The target was a NIPSNAP domain-containing protein from the TACK group of archaea.

Target sequence: MLYIFNFNLKEYKVMEYQKFIKENEKTMVEHAPKGWKYMGTYFYVLGFGPYTAAQFWEISDYADFDTFRNHEDPTWLKLMERSMEFGTPEPTPAWLLREAGDTKITEPKKKP

Starting nanobody, numbered sequentially along the chain: EVQLVESGGGLVQAGGSLRLSCVASGISVSKFQFAWYRQPPGNERDWVATIFSEYMDYADSVKGRFTVSRDNAKNTLYLQMNSLEPEDTATYYCWDGLEDIWGQGTLVTVSS

Modelled complex:
Amino acid sequence: MLYIFNFNLKEYKVMEYQKFIKENEKTMVEHAPKGWKYMGTYFYVLGFGPYTAAQFWEISDYADFDTFRNHEDPTWLKLMERSMEFGTPEPTPAWLLREAGDTKITEPKKKP
Amino acid sequence: EVQLVESGGGLVQAGGSLRLSCVASGISVSKFQFAWYRQPPGNERDWVATIFSEYMDYADSVKGRFTVSRDNAKNTLYLQMNSLEPEDTATYYCWDGLEDIWGQGTLVTVSS
């Protein structure tokens, strides 16, 4: 399943947020909750959606929410807190997507 | 299972104060984004305040009058509402940003 944190960035903070992600992305992955696989951070470039950016995470099932909630890593919590400073004050809802089964291209995934 | 239960609503005169509580079960209130929203009678739900760890922010209409906080020992979020105005009349909701979970709401009525 794909969990998507949608968010809006403060005016003039897009470049600073991109720098923040570049500098901290490895640390964020190293300290992330167990079962949460980081898939990337993306900026919306076209469309009528209310969001500036999205961060994509892969999870296996609903038990991964319990793991997230119980995650007490201070480095993780500090990074999440710092990331909030780039966003507009009103929170945005997340999306949870599951794969439409048997609809993918059948080629094996290539490692980066 | 995560549950959010609001309380502390009631009738108050303009200029008065109320403190709302949101008791969480199944999670710690210190770990992820929580927010207060309000729905005025016959209107859409409006964002009021956000809390994540040490990060707090407010809608412009309530800034300086409302304060969001938490008590980790009681697993409770608070909304302290001061200098209440008739326009603050609404049902107030607590919200969990991870799974988009809402409480049942508590009614606040501010009389002139």
């Amino acid at each position: 399943m794909l969990y998507i944190f949608n968010f809006n960035l403060k005016e003039y903070k897009v470049m600073e947020y991109q720098k923040f992600i570049k500098e901290n992305e490895k640390t964020m992955v190293e300290h992330a909750p167990k079962g949460w696989k980081y898939m990337g951070t993306y900026f919306y470039v076209l469309g009528f959606g209310p969001y500036t950016a999205a961060q994509f995470w892969e999870i296996s099932d609903y038990a991964d929410f319990d793991t997230f909630r119980n995650h007490e890593d201070p480095t993780w919590l500090k990074l999440m807190e710092r990331s909030m400073e780039f966003g507009t004050p009103e929170p945005t809802p997340a999306w949870l997507l599951r794969e439409a089964g048997d609809t993918k291209i059948t080629e094996p995934k290539k490692k980066p | 299972e995560v549950q959010l239960v609001e309380s502390g609503g009631g009738l108050v005169q303009a200029g008065g104060s109320l403190r709302l509580s949101c008791v969480a079960s199944g999670i710690s209130v210190s770990k992820f984004q929580f927010a207060w929203y309000r729905q005025p009678p016959g209107n859409e739900r409006d964002w009021v305040a956000t809390i994540f760890s040490e990060y707090m922010d407010y809608a412009d209409s309530v800034k300086g009058r409302f304060t969001v906080s938490r008590d980790n020992a009681k697993n409770t979020l608070y909304l302290q509402m001061n200098s209440l105005e008739p326009e603050d009349t609404a049902t107030y909701y607590c919200w969990d940003g991870l799974e988009d979970i809402w409480g049942q709401g508590t009614l606040v009525t501010v009389s002139s």

Plausible as they may seem, the structures and binding effects described here were all computed, and none was measured.

The first mutant changed the nanobody with K31→V and Q33→E in CDR1 and E99→I in CDR3, and predicted binding was unchanged. V31 kept the lysine's contacts with target R69 and E72 and also reached L77, while position 33 stayed at the edge of the interface. I99 still lay against target F65 but could not form the glutamate's salt bridge to R69. Either that bridge mattered little or the new contact made up for it. The starting sequence remained the working design.

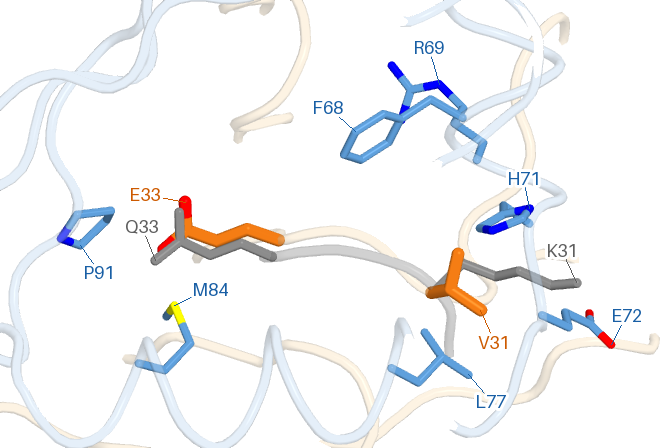
K31→V and Q33→E near target R69, E72, L77, M84 and P91, with old side chains in gray, new ones in orange and target residues in blue. Here and below, any dashes link polar atoms that lie close in one sampled model; the discussion ignores those that don't recur across predictions.

Combining Q33→Y, S53→N in CDR2 and L98→F in CDR3 decreased predicted affinity. Y33 settled against target M84 and P91, and N53 preserved the serine's hydrogen bond to E81. L98 had sat among target F65, F68 and R69, with its backbone hydrogen-bonded to Y3. Phenylalanine kept all this and added packing against Y3, F5 and W36, so the contacts did not explain the loss.

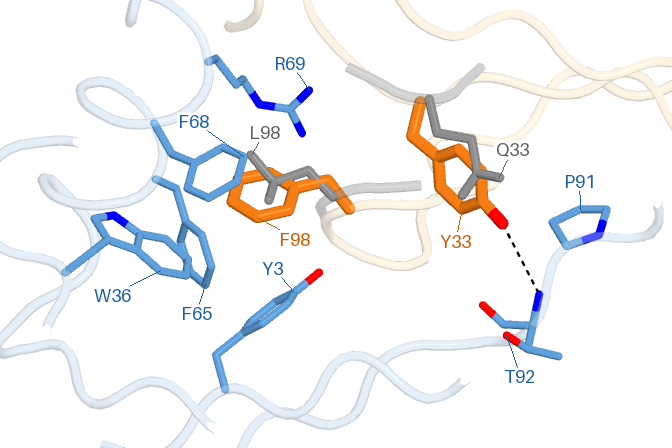
L98→F and Q33→Y with target Y3, W36, F65, F68, R69 and P91.

L98→F with E99→W was also predicted to impair binding. Both positions lost touch with target R69, as did the nanobody's I27 and K31, although its G26 and F32 picked up that arginine. The two bulky rings may have forced the loops to resettle. With L98→F common to both losses, suspicion fell on it, though it was never tested alone.

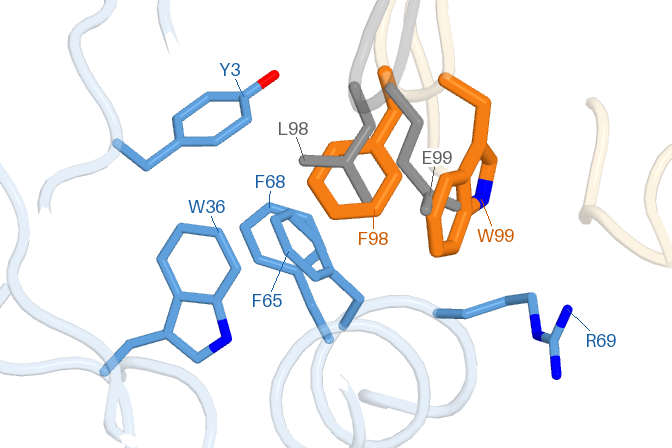
L98→F and E99→W beside target Y3, W36, F65, F68 and R69.

On its own, E99→L made no appreciable difference to predicted binding. Leucine stayed against target F65 and gave up the salt bridge to R69, suggesting that this charge pair was dispensable. The nanobody's D96 also paired with R69, which may be why. The working design kept E99.

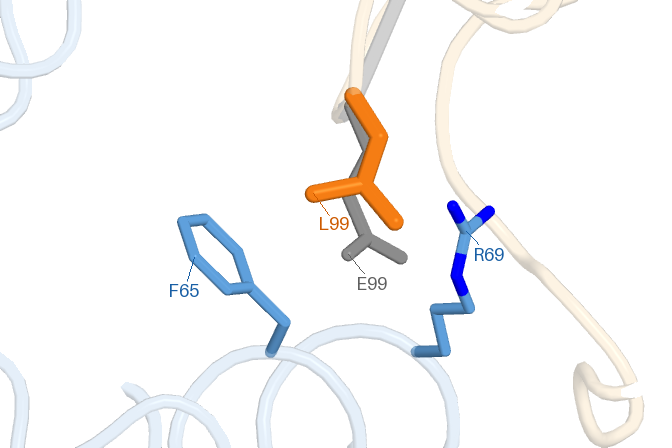
E99→L next to target F65 and R69.

F52→W in CDR2, with W95→F and L98→W in CDR3, gave a predicted loss. W52 covered the same helical patch of target M80, E81 and M84, and F95 still met P91. W98, however, left target F65 and R69 and reached M80, while the nanobody's F32 lost target F5. Tryptophan was perhaps too large for the leucine's place, but the other changes could have contributed.

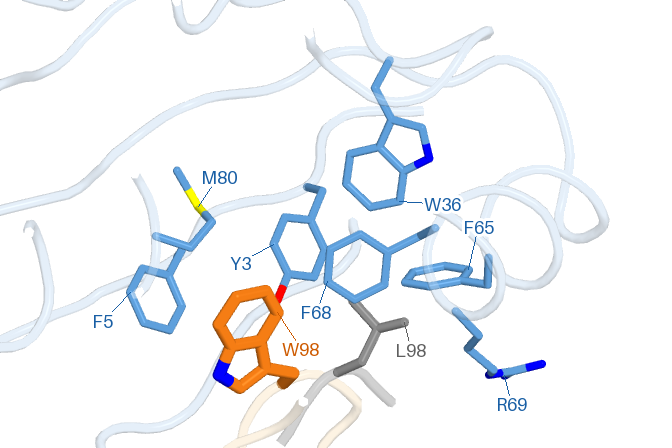
L98→W among target Y3, F5, F65, F68, R69 and M80.

With F32→Y, S53→G and E99→G, predicted affinity held steady. Y32 traded packing on target F5 for contact with R69 and a hydrogen bond to the backbone of F68. The glycines gave up a hydrogen bond to target E81 and the interactions with F65 and R69. Neither lost side chain seemed essential, unless the tyrosine compensated. None of these changes was kept.

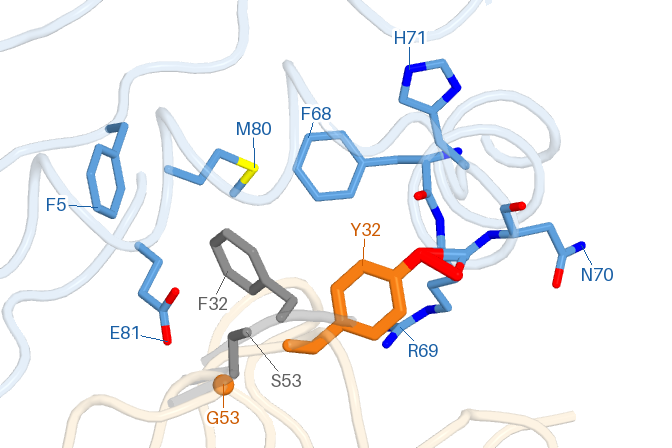
F32→Y and S53→G near target F5, F68, R69 and E81.

Predicted binding was sharply reduced by I27→L in CDR1, D57→Y in CDR2 and L98→R. The original residues had touched target R69, P89 and the aromatic site around F65 and F68, respectively, but the mutant could not be placed reliably on the target. One plausible cause was the positive charge brought into a hydrophobic site bordered by target R69.

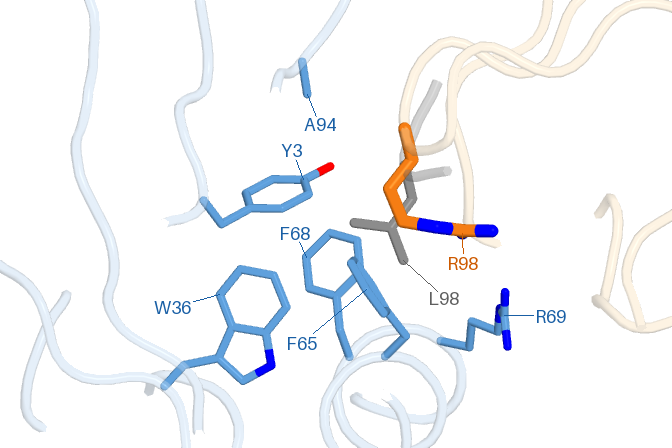
L98→R with target Y3, W36, F65, F68 and R69.

The single CDR2 change E54→L left predicted binding about where it was. Side-chain packing against target E81 disappeared, but the hydrogen bond to it survived, since it came from the nanobody's backbone. The glutamate side chain apparently offered no net advantage, though it stayed for now.

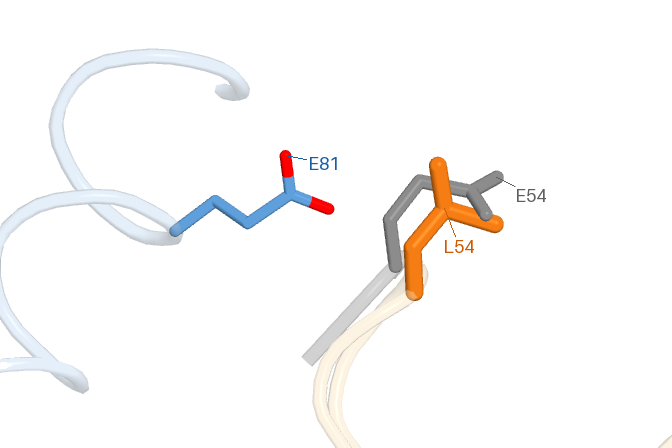
E54→L beside target E81.

Next came K31→P, and predicted affinity increased. Lysine had lain against target R69 and E72, whereas proline rested on the hydrophobic L77. Valine had also reached L77, in a mutant with no net gain, so that contact may not have been the whole story. Proline restricts the backbone and may have held CDR1 in a suitable shape. This mutant became the working design.

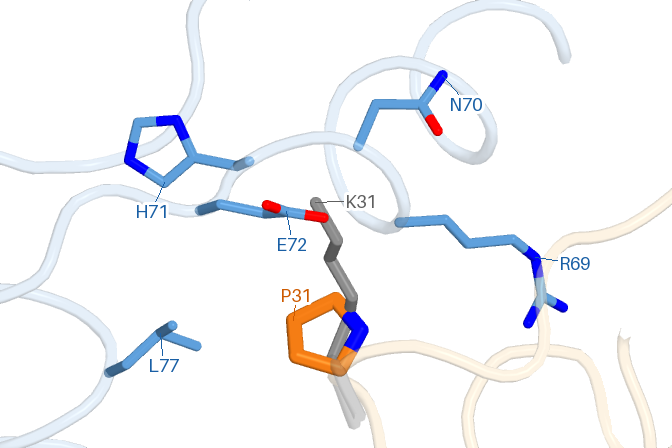
K31→P near target R69, E72 and L77.

On that background, I27→T, E54→W and D57→N reduced predicted binding. T27 added a hydrogen bond to target R69, and N57 stayed on P89. W54 packed against target E81 but lost the backbone hydrogen bond that leucine had preserved. That may have been the cost, although the mutant did not separate the three changes.

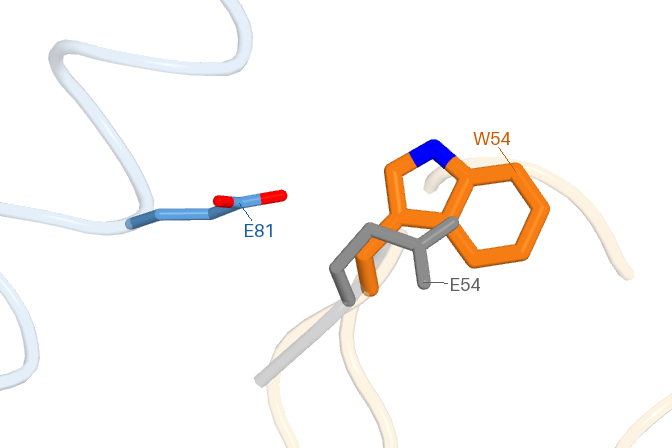
E54→W beside target E81.

A large predicted loss followed I27→Y with L98→S. Y27 still lay against target R69. S98 kept the backbone hydrogen bond to target Y3, but of the leucine's packing partners only F68 remained. The nanobody also lost the D96 salt bridge to R69 and the P31 contact with L77. Serine was probably too small and polar to fill the site, and the backbone bond was evidently not enough.

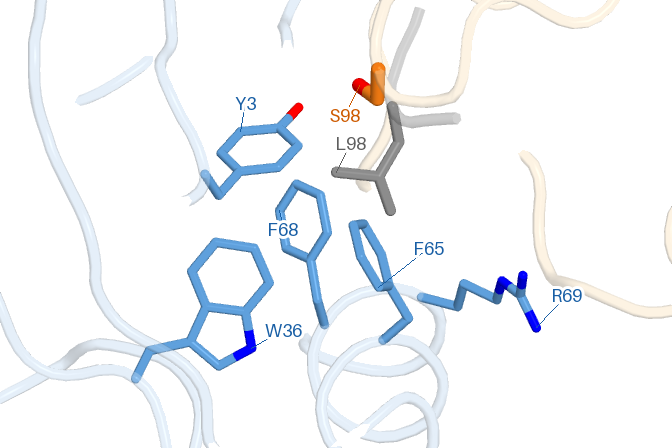
L98→S among target Y3, W36, F65, F68 and R69.

Two CDR2 changes, F52→L and E54→K, improved predicted binding. L52 met target M80, E81 and M84 just as phenylalanine had, and K54 retained the backbone hydrogen bond to E81, so the contacts gave no clear explanation. Leucine may have fitted the flexible methionines better, or a positive charge may have suited the acidic neighborhood of E81, though no salt bridge appeared. Both changes joined the working design.

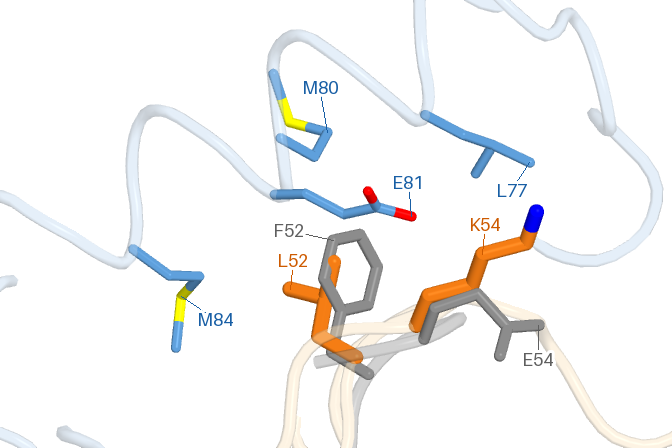
F52→L and E54→K against target L77, M80, E81 and M84.

For S30→E in CDR1 with L98→Y, predicted affinity decreased steeply. S30 had touched target R69 and L98 had occupied its usual site, but the mutant yielded no trustworthy binding arrangement. Tyrosine's bulk and hydroxyl group may have suited that site poorly, although a role for E30 could not be excluded.

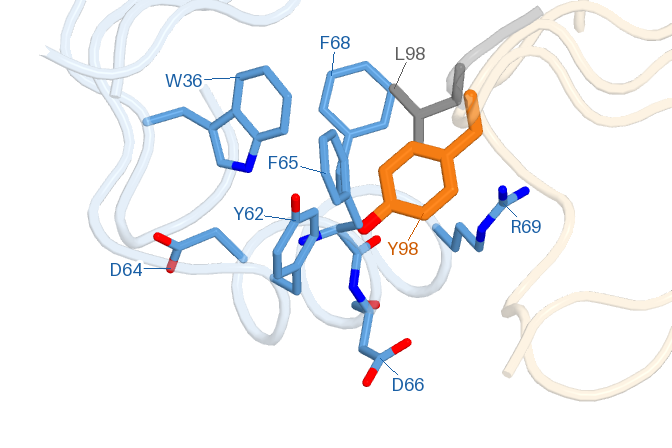
L98→Y, laid onto the working design's pose, with target W36, F65, F68 and R69.

W95→I with E99→Y was predicted to impair binding severely. Neither new residue held a lasting contact, so packing on target P91 and F65 was lost at these positions, along with the salt bridge from position 99 to R69. Since that position had tolerated several replacements, W95→I was the likelier cause. A broad aromatic ring can lie against proline in a way that isoleucine cannot.

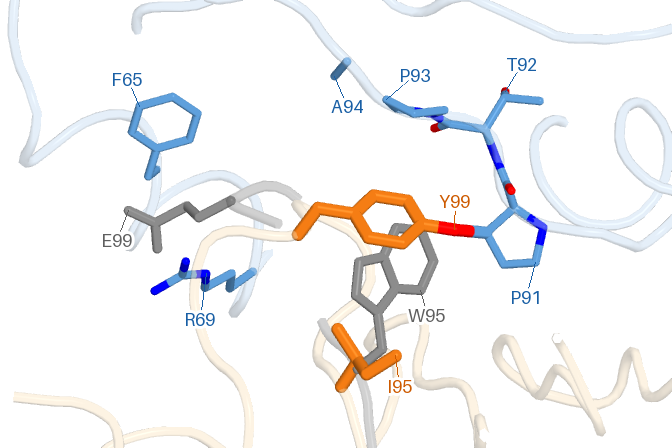
E99→Y and W95→I near target F65, R69 and P91.

S28→T and S30→G in CDR1, together with D57→E, produced a predicted gain. S28 had only grazed target N70, whereas T28 hydrogen-bonded to it. G30 largely withdrew from target R69, and E57 stayed on P89. The new bond was an appealing explanation, perhaps helped by glycine's backbone freedom, but no change was tested alone. All three were carried forward.

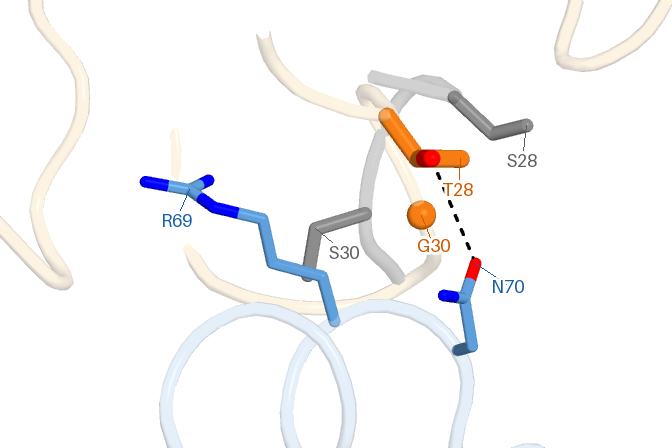
S28→T and S30→G beside target R69 and N70.

Predicted binding was essentially unchanged by T50→V in CDR2. In the working design, threonine only brushed target M84, P89 and P91. The similarly shaped but nonpolar valine packed on P91, while the nanobody's L98 lost its packing on target Y3. These shifts may have canceled, and T50 stayed.

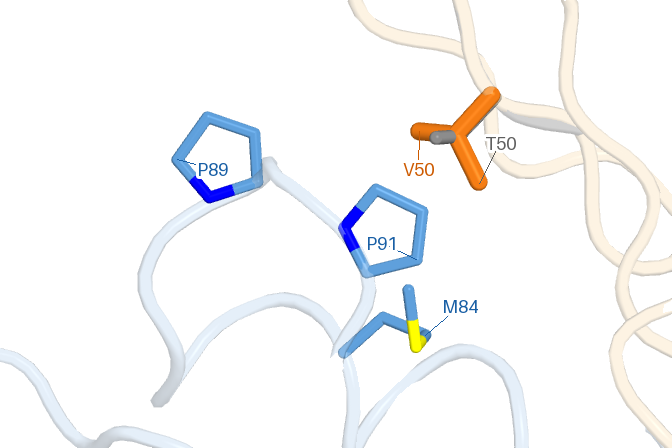
T50→V near target M84, P89 and P91.

G30→W with W95→Y brought a large decrease in predicted affinity. W30 reached target E72, which the nanobody's P31 had by then been touching and now lost. Y95 still met target P91, but the framework residue W47 no longer did, and F32 lost target F5. Those last two contacts had also vanished in the mutant carrying W95→F, hinting that a smaller ring let the nanobody shift. The bulk of W30 could also have been responsible.

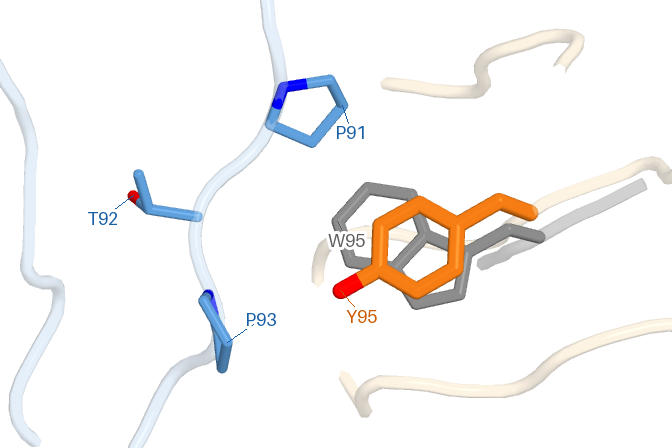
W95→Y beside target P91, T92 and P93.

The best design overall therefore carried S28→T, S30→G, K31→P, F52→L, E54→K and D57→E. It showed a large predicted gain over the start, with a confidently modeled interface.

Its sequence: EVQLVESGGGLVQAGGSLRLSCVASGITVGPFQFAWYRQPPGNERDWVATILSKYMEYADSVKGRFTVSRDNAKNTLYLQMNSLEPEDTATYYCWDGLEDIWGQGTLVTVSS

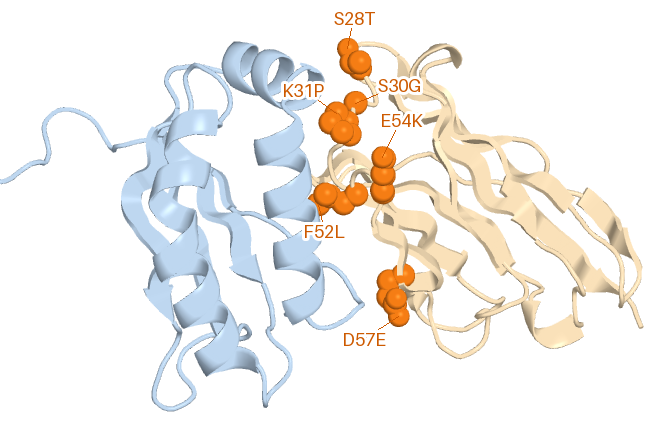
The whole final complex, with the target in pale blue, the nanobody in pale orange and side chains that differ from the start as orange spheres.

So what did this target want from a binder? The predictions favored leucine at nanobody position 98, against target Y3, F65, F68 and R69, and tryptophan at 95, joining W47 on the target's P89 to P91 loop. Every mutant replacing L98 or W95 fared worse, though always in company with other changes. Around them, the best design kept F32 on target F5 and F68, and I27 and the acidic D96 at R69.

In CDR1, the predictions favored proline at 31 near target L77, the only gain traced to a single change, and a hydrogen-bonding threonine at 28 alongside glycine at 30. In CDR2, they favored leucine at 52 on the target's methionines, paired with lysine at 54, whose backbone bonded to E81. Positions 50 and 99 looked more forgiving. The predictions argued against aromatic, charged or small polar residues at 98, smaller side chains at 95, and adding bulk merely to make more contacts.